# Reading an antibody interface with LeuO, edit by edit

The starting design is an antibody Fv whose heavy chain (HC) and light chain (LC) sit across a strand-and-loop segment of LeuO, an HTH-type transcriptional regulator from Pseudomonadota. Every structure and binding effect here is inferred by computation, and none has been observed experimentally.

Target sequence: MTDLCKLDLNLLKAFVVLLDECNVSRSAQRLSVTQPAMSGILNRLRESFNDPLFVRVQHGMQPTDRAIELGKIARQILTDTPLSTNTPQQAGCLK

Starting design: VH: EVQLVQSGGGLVQPGRSLRLSCTASGFTYNNLAYSWVRQAPGKGLEWVGFINSKKQSYTTEYAASVKGRFTISRDDSKSIAYLQMNSLKTEDTAVYYCTRSYLYKVYWGQGTLVTVSS VL: DVVMTQSPLSLPVTPGEPASISCRSSQSLLTDDGENALDWYLQKPGQSPQLLIYLASNRASGVPDRFSGSGSGTDFTLKISRVEAEDVGVYYCMQSIDYSSVTFGPGTKVDIK

Numbering is sequential along each chain, with no antibody scheme applied. Binder residues carry HC or LC, and all others belong to the target.

CDR-L1 and CDR-L3 meet Arg56, while HC Ala33, HC Phe50 and LC Tyr99 surround His59. CDR-H3 runs along Val55 and Gln62 to Asp65, HC Tyr29 rests on Pro63 and Ile68, and CDR-H2 reaches Leu19, Cys22 and Arg26.

Each mutant is compared with the reference, the best design so far. Its edits carry forward only if it becomes the new reference.

## 1. HC Tyr104Phe

Q: HC Tyr104 in CDR-H3 lies against Val55. What happens without its hydroxyl?

A: Affinity is expected to fall sharply. The mutant cannot be placed reliably on the target. A polar group may matter here, although the original contact with Val55 does not explain why.

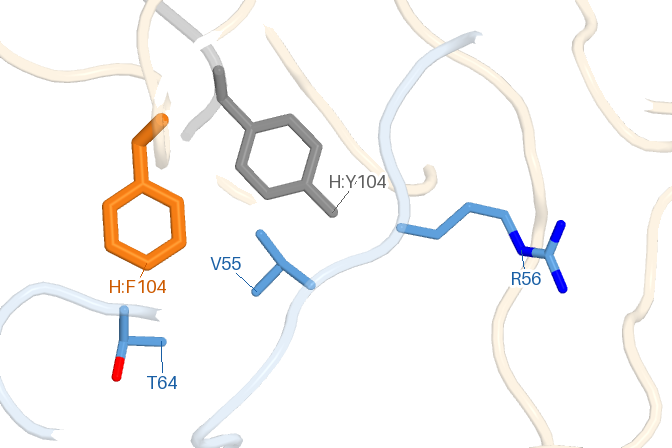
HC Tyr104Phe near Val55, Arg56 and Thr64, with the old side chain gray, the new one orange and target residues blue. Only one of the repeated predictions is pictured each time, with dashes for its possible hydrogen bonds; some don't hold up in repeat predictions, and the text doesn't count them.

## 2. HC Ser35Asn and HC Leu103Phe

Q: HC Ser35 in CDR-H1 grazes Gln58. HC Leu103 in CDR-H3 touches Thr64 and hydrogen-bonds to Gln62 through its backbone. What does enlarging both do?

A: The pair is expected to reduce affinity. The binding arrangement is uncertain, and neither edit can be singled out as the cause.

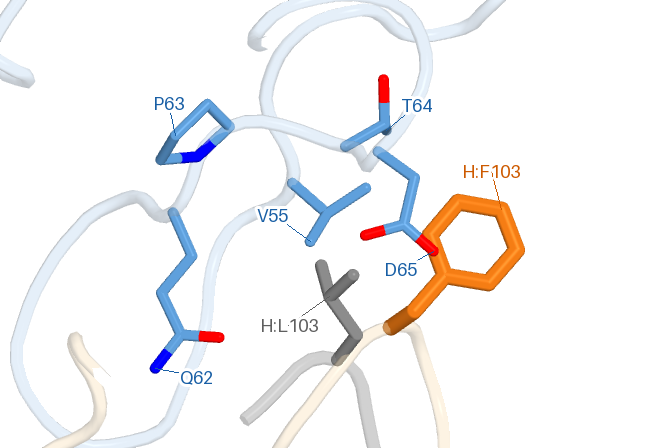
HC Leu103Phe with Val55 and Gln62 to Asp65.

## 3. HC Tyr104His

Q: How does a smaller, polar ring compare with HC Tyr104 beside Val55?

A: Histidine is expected to enhance affinity, and this mutant becomes the reference. HC His104 hydrogen-bonds to the Arg56 backbone. Together with the phenylalanine result, this suggests that the strand edge suits a ring able to form hydrogen bonds.

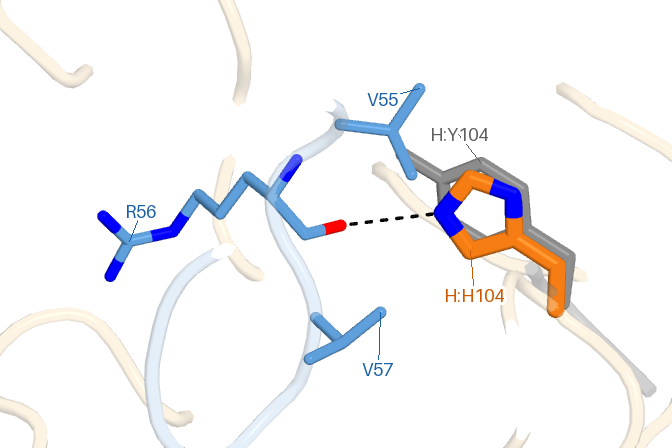
HC Tyr104His with Val55, Arg56 and Val57.

## 4. LC Ile97Glu

Q: LC Ile97 in CDR-L3 hydrogen-bonds to Arg56 through its backbone. What follows from placing an acid near that arginine?

A: The edit is expected to reduce affinity. No dependable pose emerges, so the cause is unclear. Opposite charges pair well only when their geometry allows, and a backbone contact says little about where the side chain points.

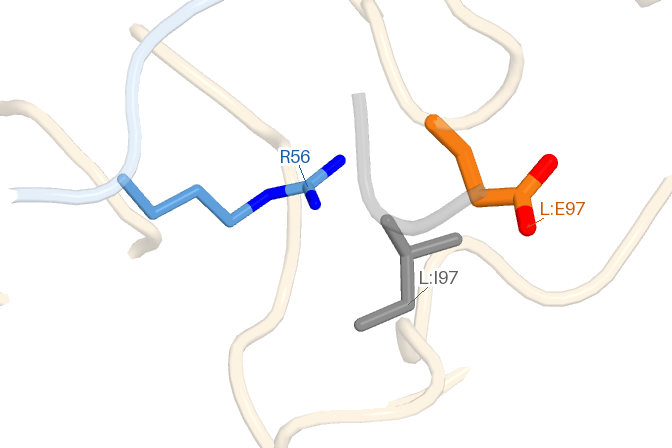
LC Ile97Glu with Arg56.

## 5. HC Leu103Lys

Q: HC Leu103 makes a backbone hydrogen bond to Gln62, close to acidic Asp65. How does lysine fare?

A: A large drop in affinity is expected, and the complex is poorly defined. Lysine may bring charge into a spot that prefers a compact nonpolar group.

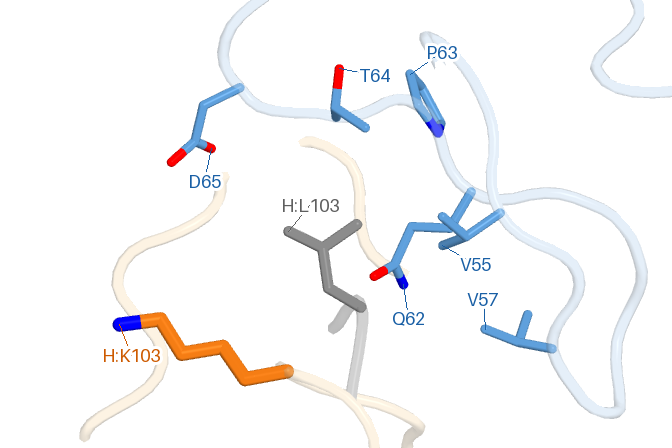
HC Leu103Lys with Val55, Val57 and Gln62 to Asp65.

## 6. HC Leu103Tyr

Q: What about uncharged tyrosine in place of HC Leu103, still bonded to Gln62?

A: This too is expected to reduce affinity greatly, again without a trustworthy pose. Charge alone cannot explain both results. Since the phenylalanine-containing mutant also fares worse, leucine's size and shape probably matter.

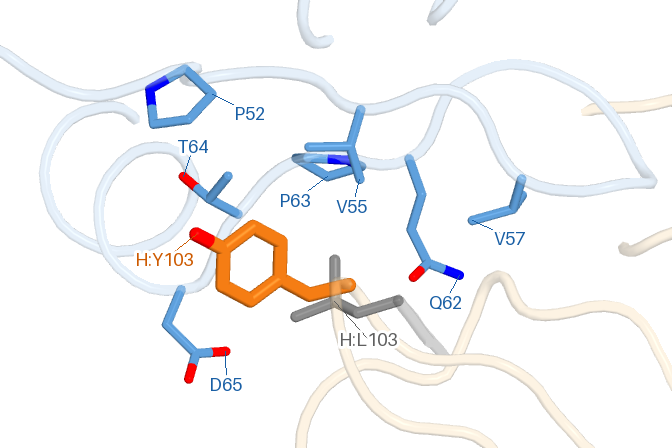
HC Leu103Tyr with Pro52, Val55, Val57 and Gln62 to Asp65.

## 7. LC Tyr99His

Q: In the reference, LC Tyr99 of CDR-L3 hydrogen-bonds to Arg56 and leans on it, Gln58, His59 and Gly60. What changes with histidine?

A: Expected affinity stays about level, so tyrosine remains. LC His99 gives up Arg56 but still touches His59 and Gly60, and it hydrogen-bonds to the Gln58 and Gly60 backbones. LC Val102 also meets Gln58. The gains and losses seem to balance.

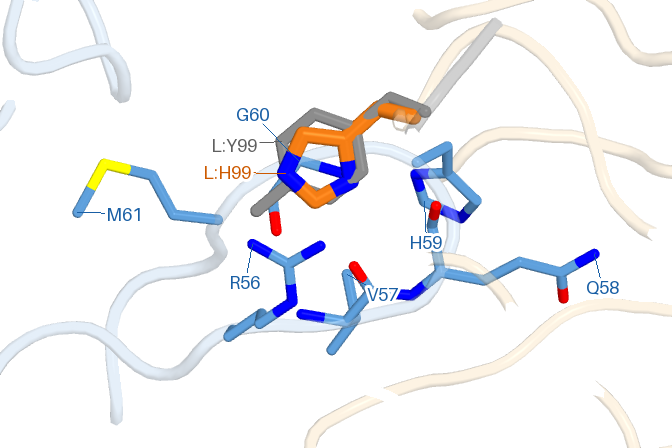
LC Tyr99His with Arg56 to Met61.

## 8. HC Leu32Ile and LC Asp98Arg

Q: HC Leu32 in CDR-H1 skims Gln62, and LC Asp98 in CDR-L3 skims Arg56. What comes of an isomer swap plus a charge reversal?

A: Together they are expected to reduce affinity, and the pose is uncertain. Repulsion between LC Arg98 and Arg56 is plausible, but the edits are not tested separately.

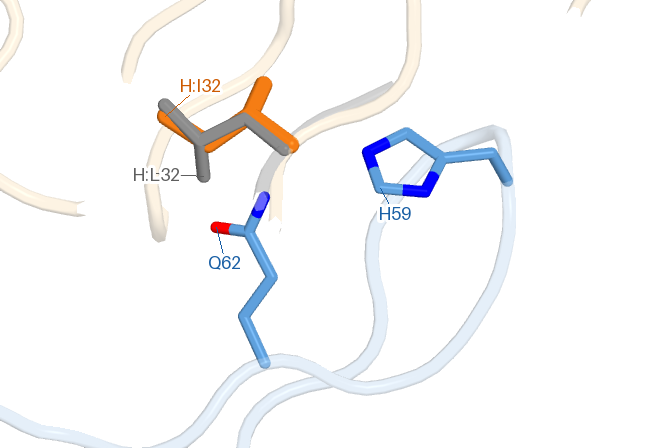
HC Leu32Ile with His59 and Gln62.

## 9. HC Leu32Ile and HC Tyr102Arg

Q: HC Leu32 lies at the fringe of Gln62, and HC Tyr102 in CDR-H3 hydrogen-bonds to Asp65. How do isoleucine and arginine perform there?

A: The pair is expected to enhance affinity greatly, and both edits enter the reference. HC Arg102 forms a salt bridge with Asp65 and hydrogen-bonds to Gln62 and the Pro63 backbone, while HC Ile32 remains peripheral. LC Tyr99 gains a backbone bond to His59, and HC His104 loses its bond to Arg56. Arginine's charge and hydrogen-bond donors suit this patch, though the gain can be credited only to the pair.

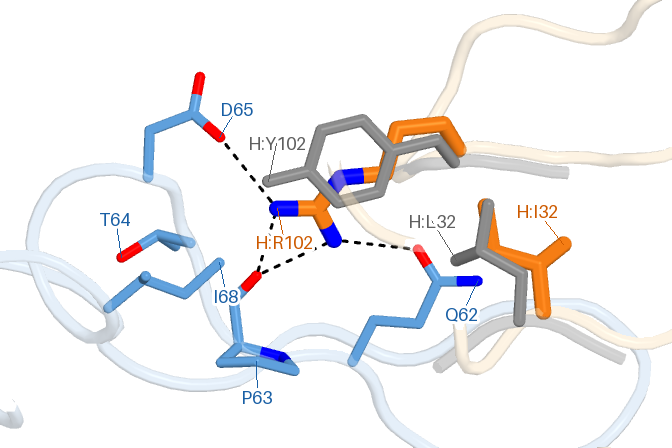
HC Tyr102Arg and HC Leu32Ile with Gln62 to Asp65 and Ile68.

## 10. HC Ser101Asn

Q: HC Ser101 in CDR-H3 bonds to Gln62 through its backbone. What does a side-chain amide do?

A: Little change in affinity is expected, and serine stays. HC Asn101 keeps the same bond, which needs no particular side chain.

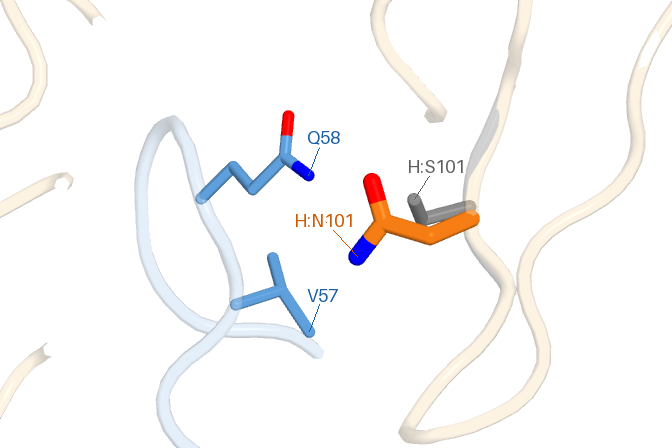
HC Ser101Asn with Val57 and Gln58.

## 11. HC Tyr29Asp

Q: HC Tyr29 in CDR-H1 covers Pro63 and Ile68. How does a short acid compare?

A: Aspartate is expected to reduce affinity. It hardly reaches either residue, and hydrogen bonds disappear between HC Asn52 and the His59 backbone and between HC Arg102 and Gln62. This nonpolar patch probably needs a broad covering surface.

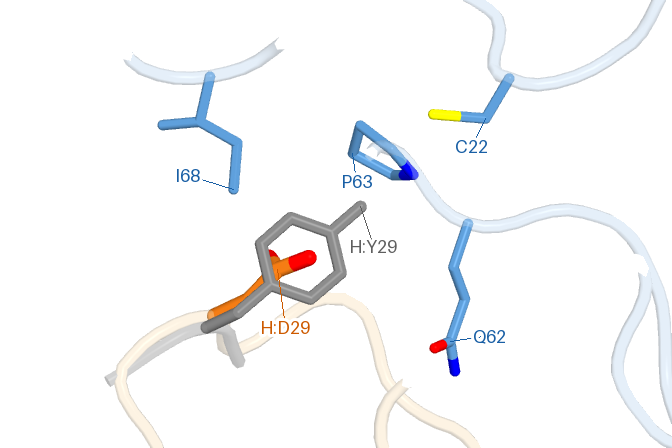
HC Tyr29Asp with Cys22, Gln62, Pro63 and Ile68.

## 12. HC Ser35Asp

Q: HC Ser35 now hydrogen-bonds to His59. What is the effect of a carboxylate here?

A: Enhanced affinity is expected, making this mutant the reference. HC Asp35 keeps the bond and also presses against His59. HC Ser101 gains a hydrogen bond to Gln58, which loses contacts with LC Tyr41 and LC Tyr99, and HC Lys55 meets Asp20. A carboxylate is a good acceptor for histidine's ring NH, which may explain the gain.

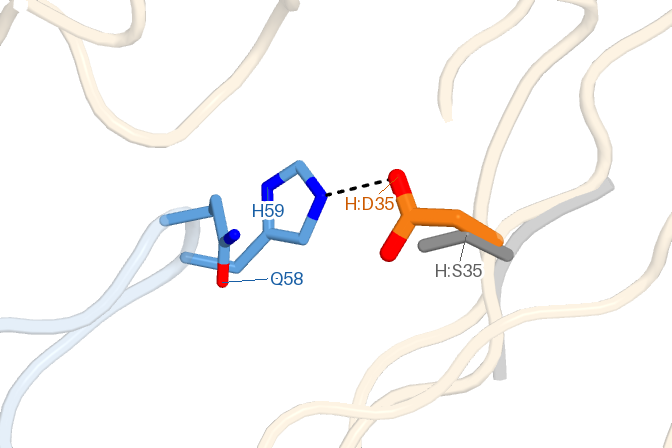
HC Ser35Asp with Gln58 and His59.

## 13. LC Ser100Ala

Q: LC Ser100 in CDR-L3 only brushes His59. Does its hydroxyl matter?

A: Affinity is expected to hold roughly steady, and the edit is set aside. LC Ala100 makes a backbone hydrogen bond to His59, apparently with little net benefit. The hydroxyl seems dispensable.

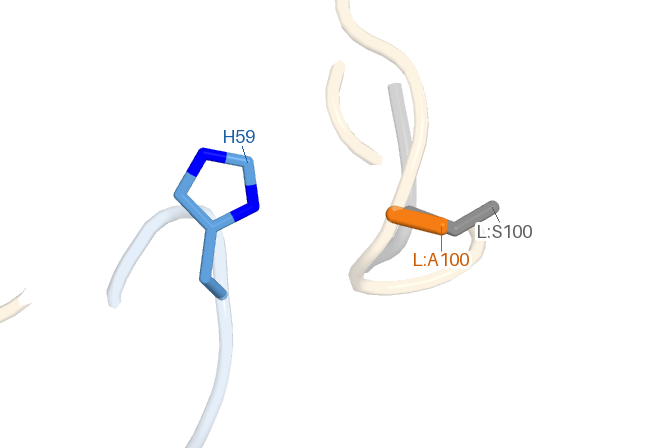
LC Ser100Ala with His59.

## 14. LC Ile97Met

Q: LC Ile97 holds Arg56 by a backbone bond. How does flexible, nonpolar methionine fit?

A: The swap leaves expected affinity much the same, so isoleucine stays. The bond survives, while HC Lys55 slips off Cys22. The position seems to accept another nonpolar side chain more readily than glutamate.

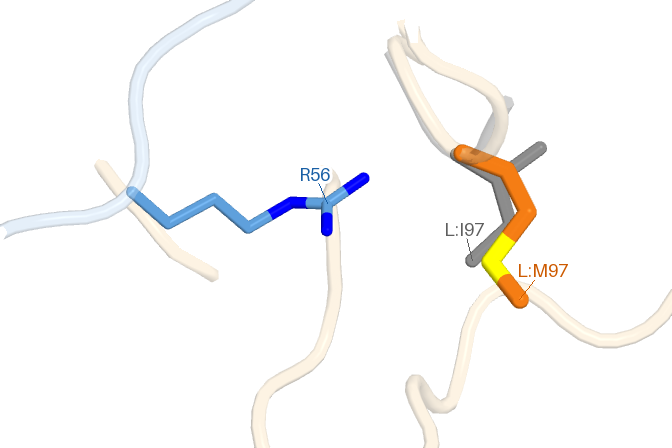
LC Ile97Met with Arg56.

## 15. HC Gln56His

Q: HC Gln56 in CDR-H2 hydrogen-bonds to Arg26 and the Glu21 and Cys22 backbones. What happens with histidine?

A: No appreciable shift in affinity is expected, and glutamine is retained. HC His56 keeps the Arg26 bond but trades the backbone bonds for contact against Cys22. A new bond from HC Lys55 to the Asp20 backbone may help compensate.

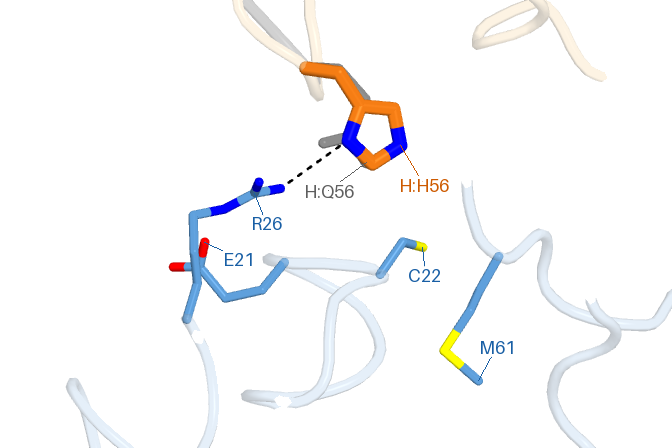
HC Gln56His with Glu21, Cys22, Arg26 and Met61.

## 16. HC Asp35Tyr and HC Lys55Arg

Q: HC Asp35 bonds to and touches His59. HC Lys55 in CDR-H2 bonds to the Leu19 backbone and lies along Asp20, Glu21 and Cys22. What do bulkier replacements do?

A: They are expected to reduce affinity substantially. HC Tyr35 shifts to Gln58 and the His59 backbone, and HC Arg55 retains only Glu21 and Cys22. HC Asn52 switches from the backbone of His59 to its side chain, HC Gln56 loses its Cys22 bond, and LC Tyr41 regains Gln58. Either edit could be disturbing the fit.

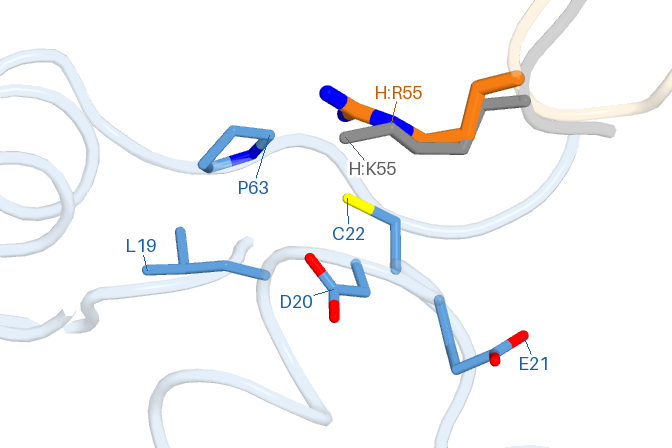
HC Lys55Arg with Leu19 to Cys22 and Pro63.

## 17. HC Tyr29Leu and HC Ser101Lys

Q: HC Tyr29 spans Pro63 and Ile68, while HC Ser101 bonds to Gln58 and, through its backbone, Gln62. How do leucine and lysine fare?

A: Lower affinity is expected, so the reference stands. HC Leu29 reaches only Ile68. HC Lys101 keeps Gln62 but exchanges the Gln58 bond for contact with Val57, and HC Ala33 leaves His59. Any of these losses could contribute.

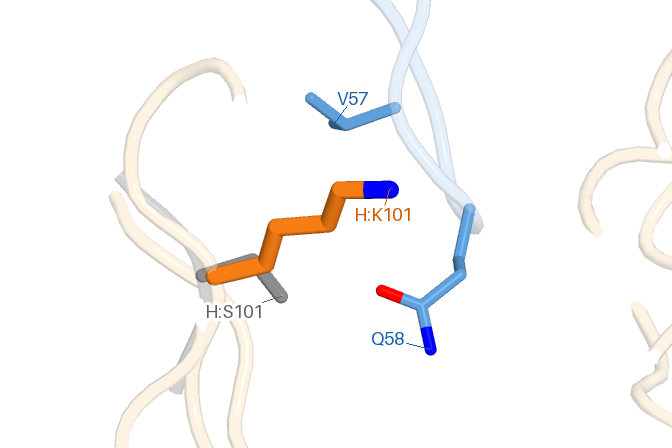
HC Ser101Lys with Val57 and Gln58.

## The resulting design

Mutant 12 is the best overall, carrying HC Leu32Ile, HC Ser35Asp, HC Tyr102Arg and HC Tyr104His. It is expected to bind far more strongly than the starting design, and its interface is modelled with confidence.

Final design: VH: EVQLVQSGGGLVQPGRSLRLSCTASGFTYNNIAYDWVRQAPGKGLEWVGFINSKKQSYTTEYAASVKGRFTISRDDSKSIAYLQMNSLKTEDTAVYYCTRSRLHKVYWGQGTLVTVSS VL: DVVMTQSPLSLPVTPGEPASISCRSSQSLLTDDGENALDWYLQKPGQSPQLLIYLASNRASGVPDRFSGSGSGTDFTLKISRVEAEDVGVYYCMQSIDYSSVTFGPGTKVDIK

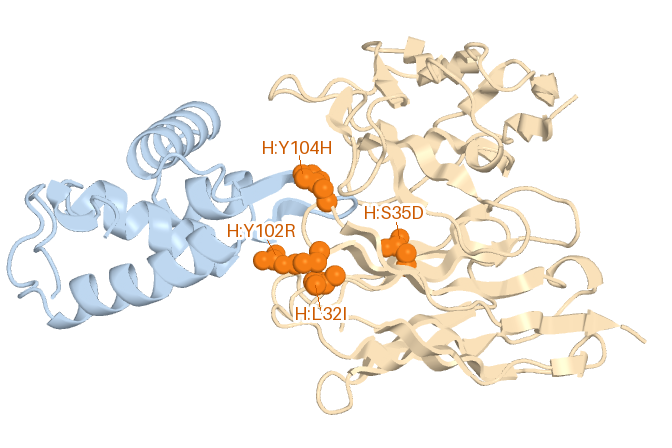
The whole final complex, with the target pale blue, the binder pale orange and side chains that differ from the start as orange spheres.

## What LeuO wants from a binder

The predictions favor a binder that follows the stretch from Val55 to Asp65. At His59, they favor a short acid, HC Asp35, alongside HC Ala33, HC Phe50 and HC Asn52. At Asp65, they favor HC Arg102, tested only together with HC Ile32. Beside Val55, they prefer leucine at HC 103 and the small polar ring of HC His104, although the latter's Arg56 bond does not persist.

Pro63 and Ile68 appear to want the broad ring of HC Tyr29, while HC Lys55 and polar HC Gln56 hold the region from Leu19 to Arg26. Backbone bonds from CDR-L3 to Arg56 and from CDR-H3 to Gln62 complete the interface. Conservative changes at LC 97, LC 99, LC 100, HC 56 and HC 101 are predicted to matter little.

The predictions disfavor phenylalanine at HC 104, lysine or tyrosine at HC 103, and acids at HC 29 or LC 97. With less certainty, since these come from paired edits, they also argue against tyrosine at HC 35 and arginine at HC 55 or LC 98.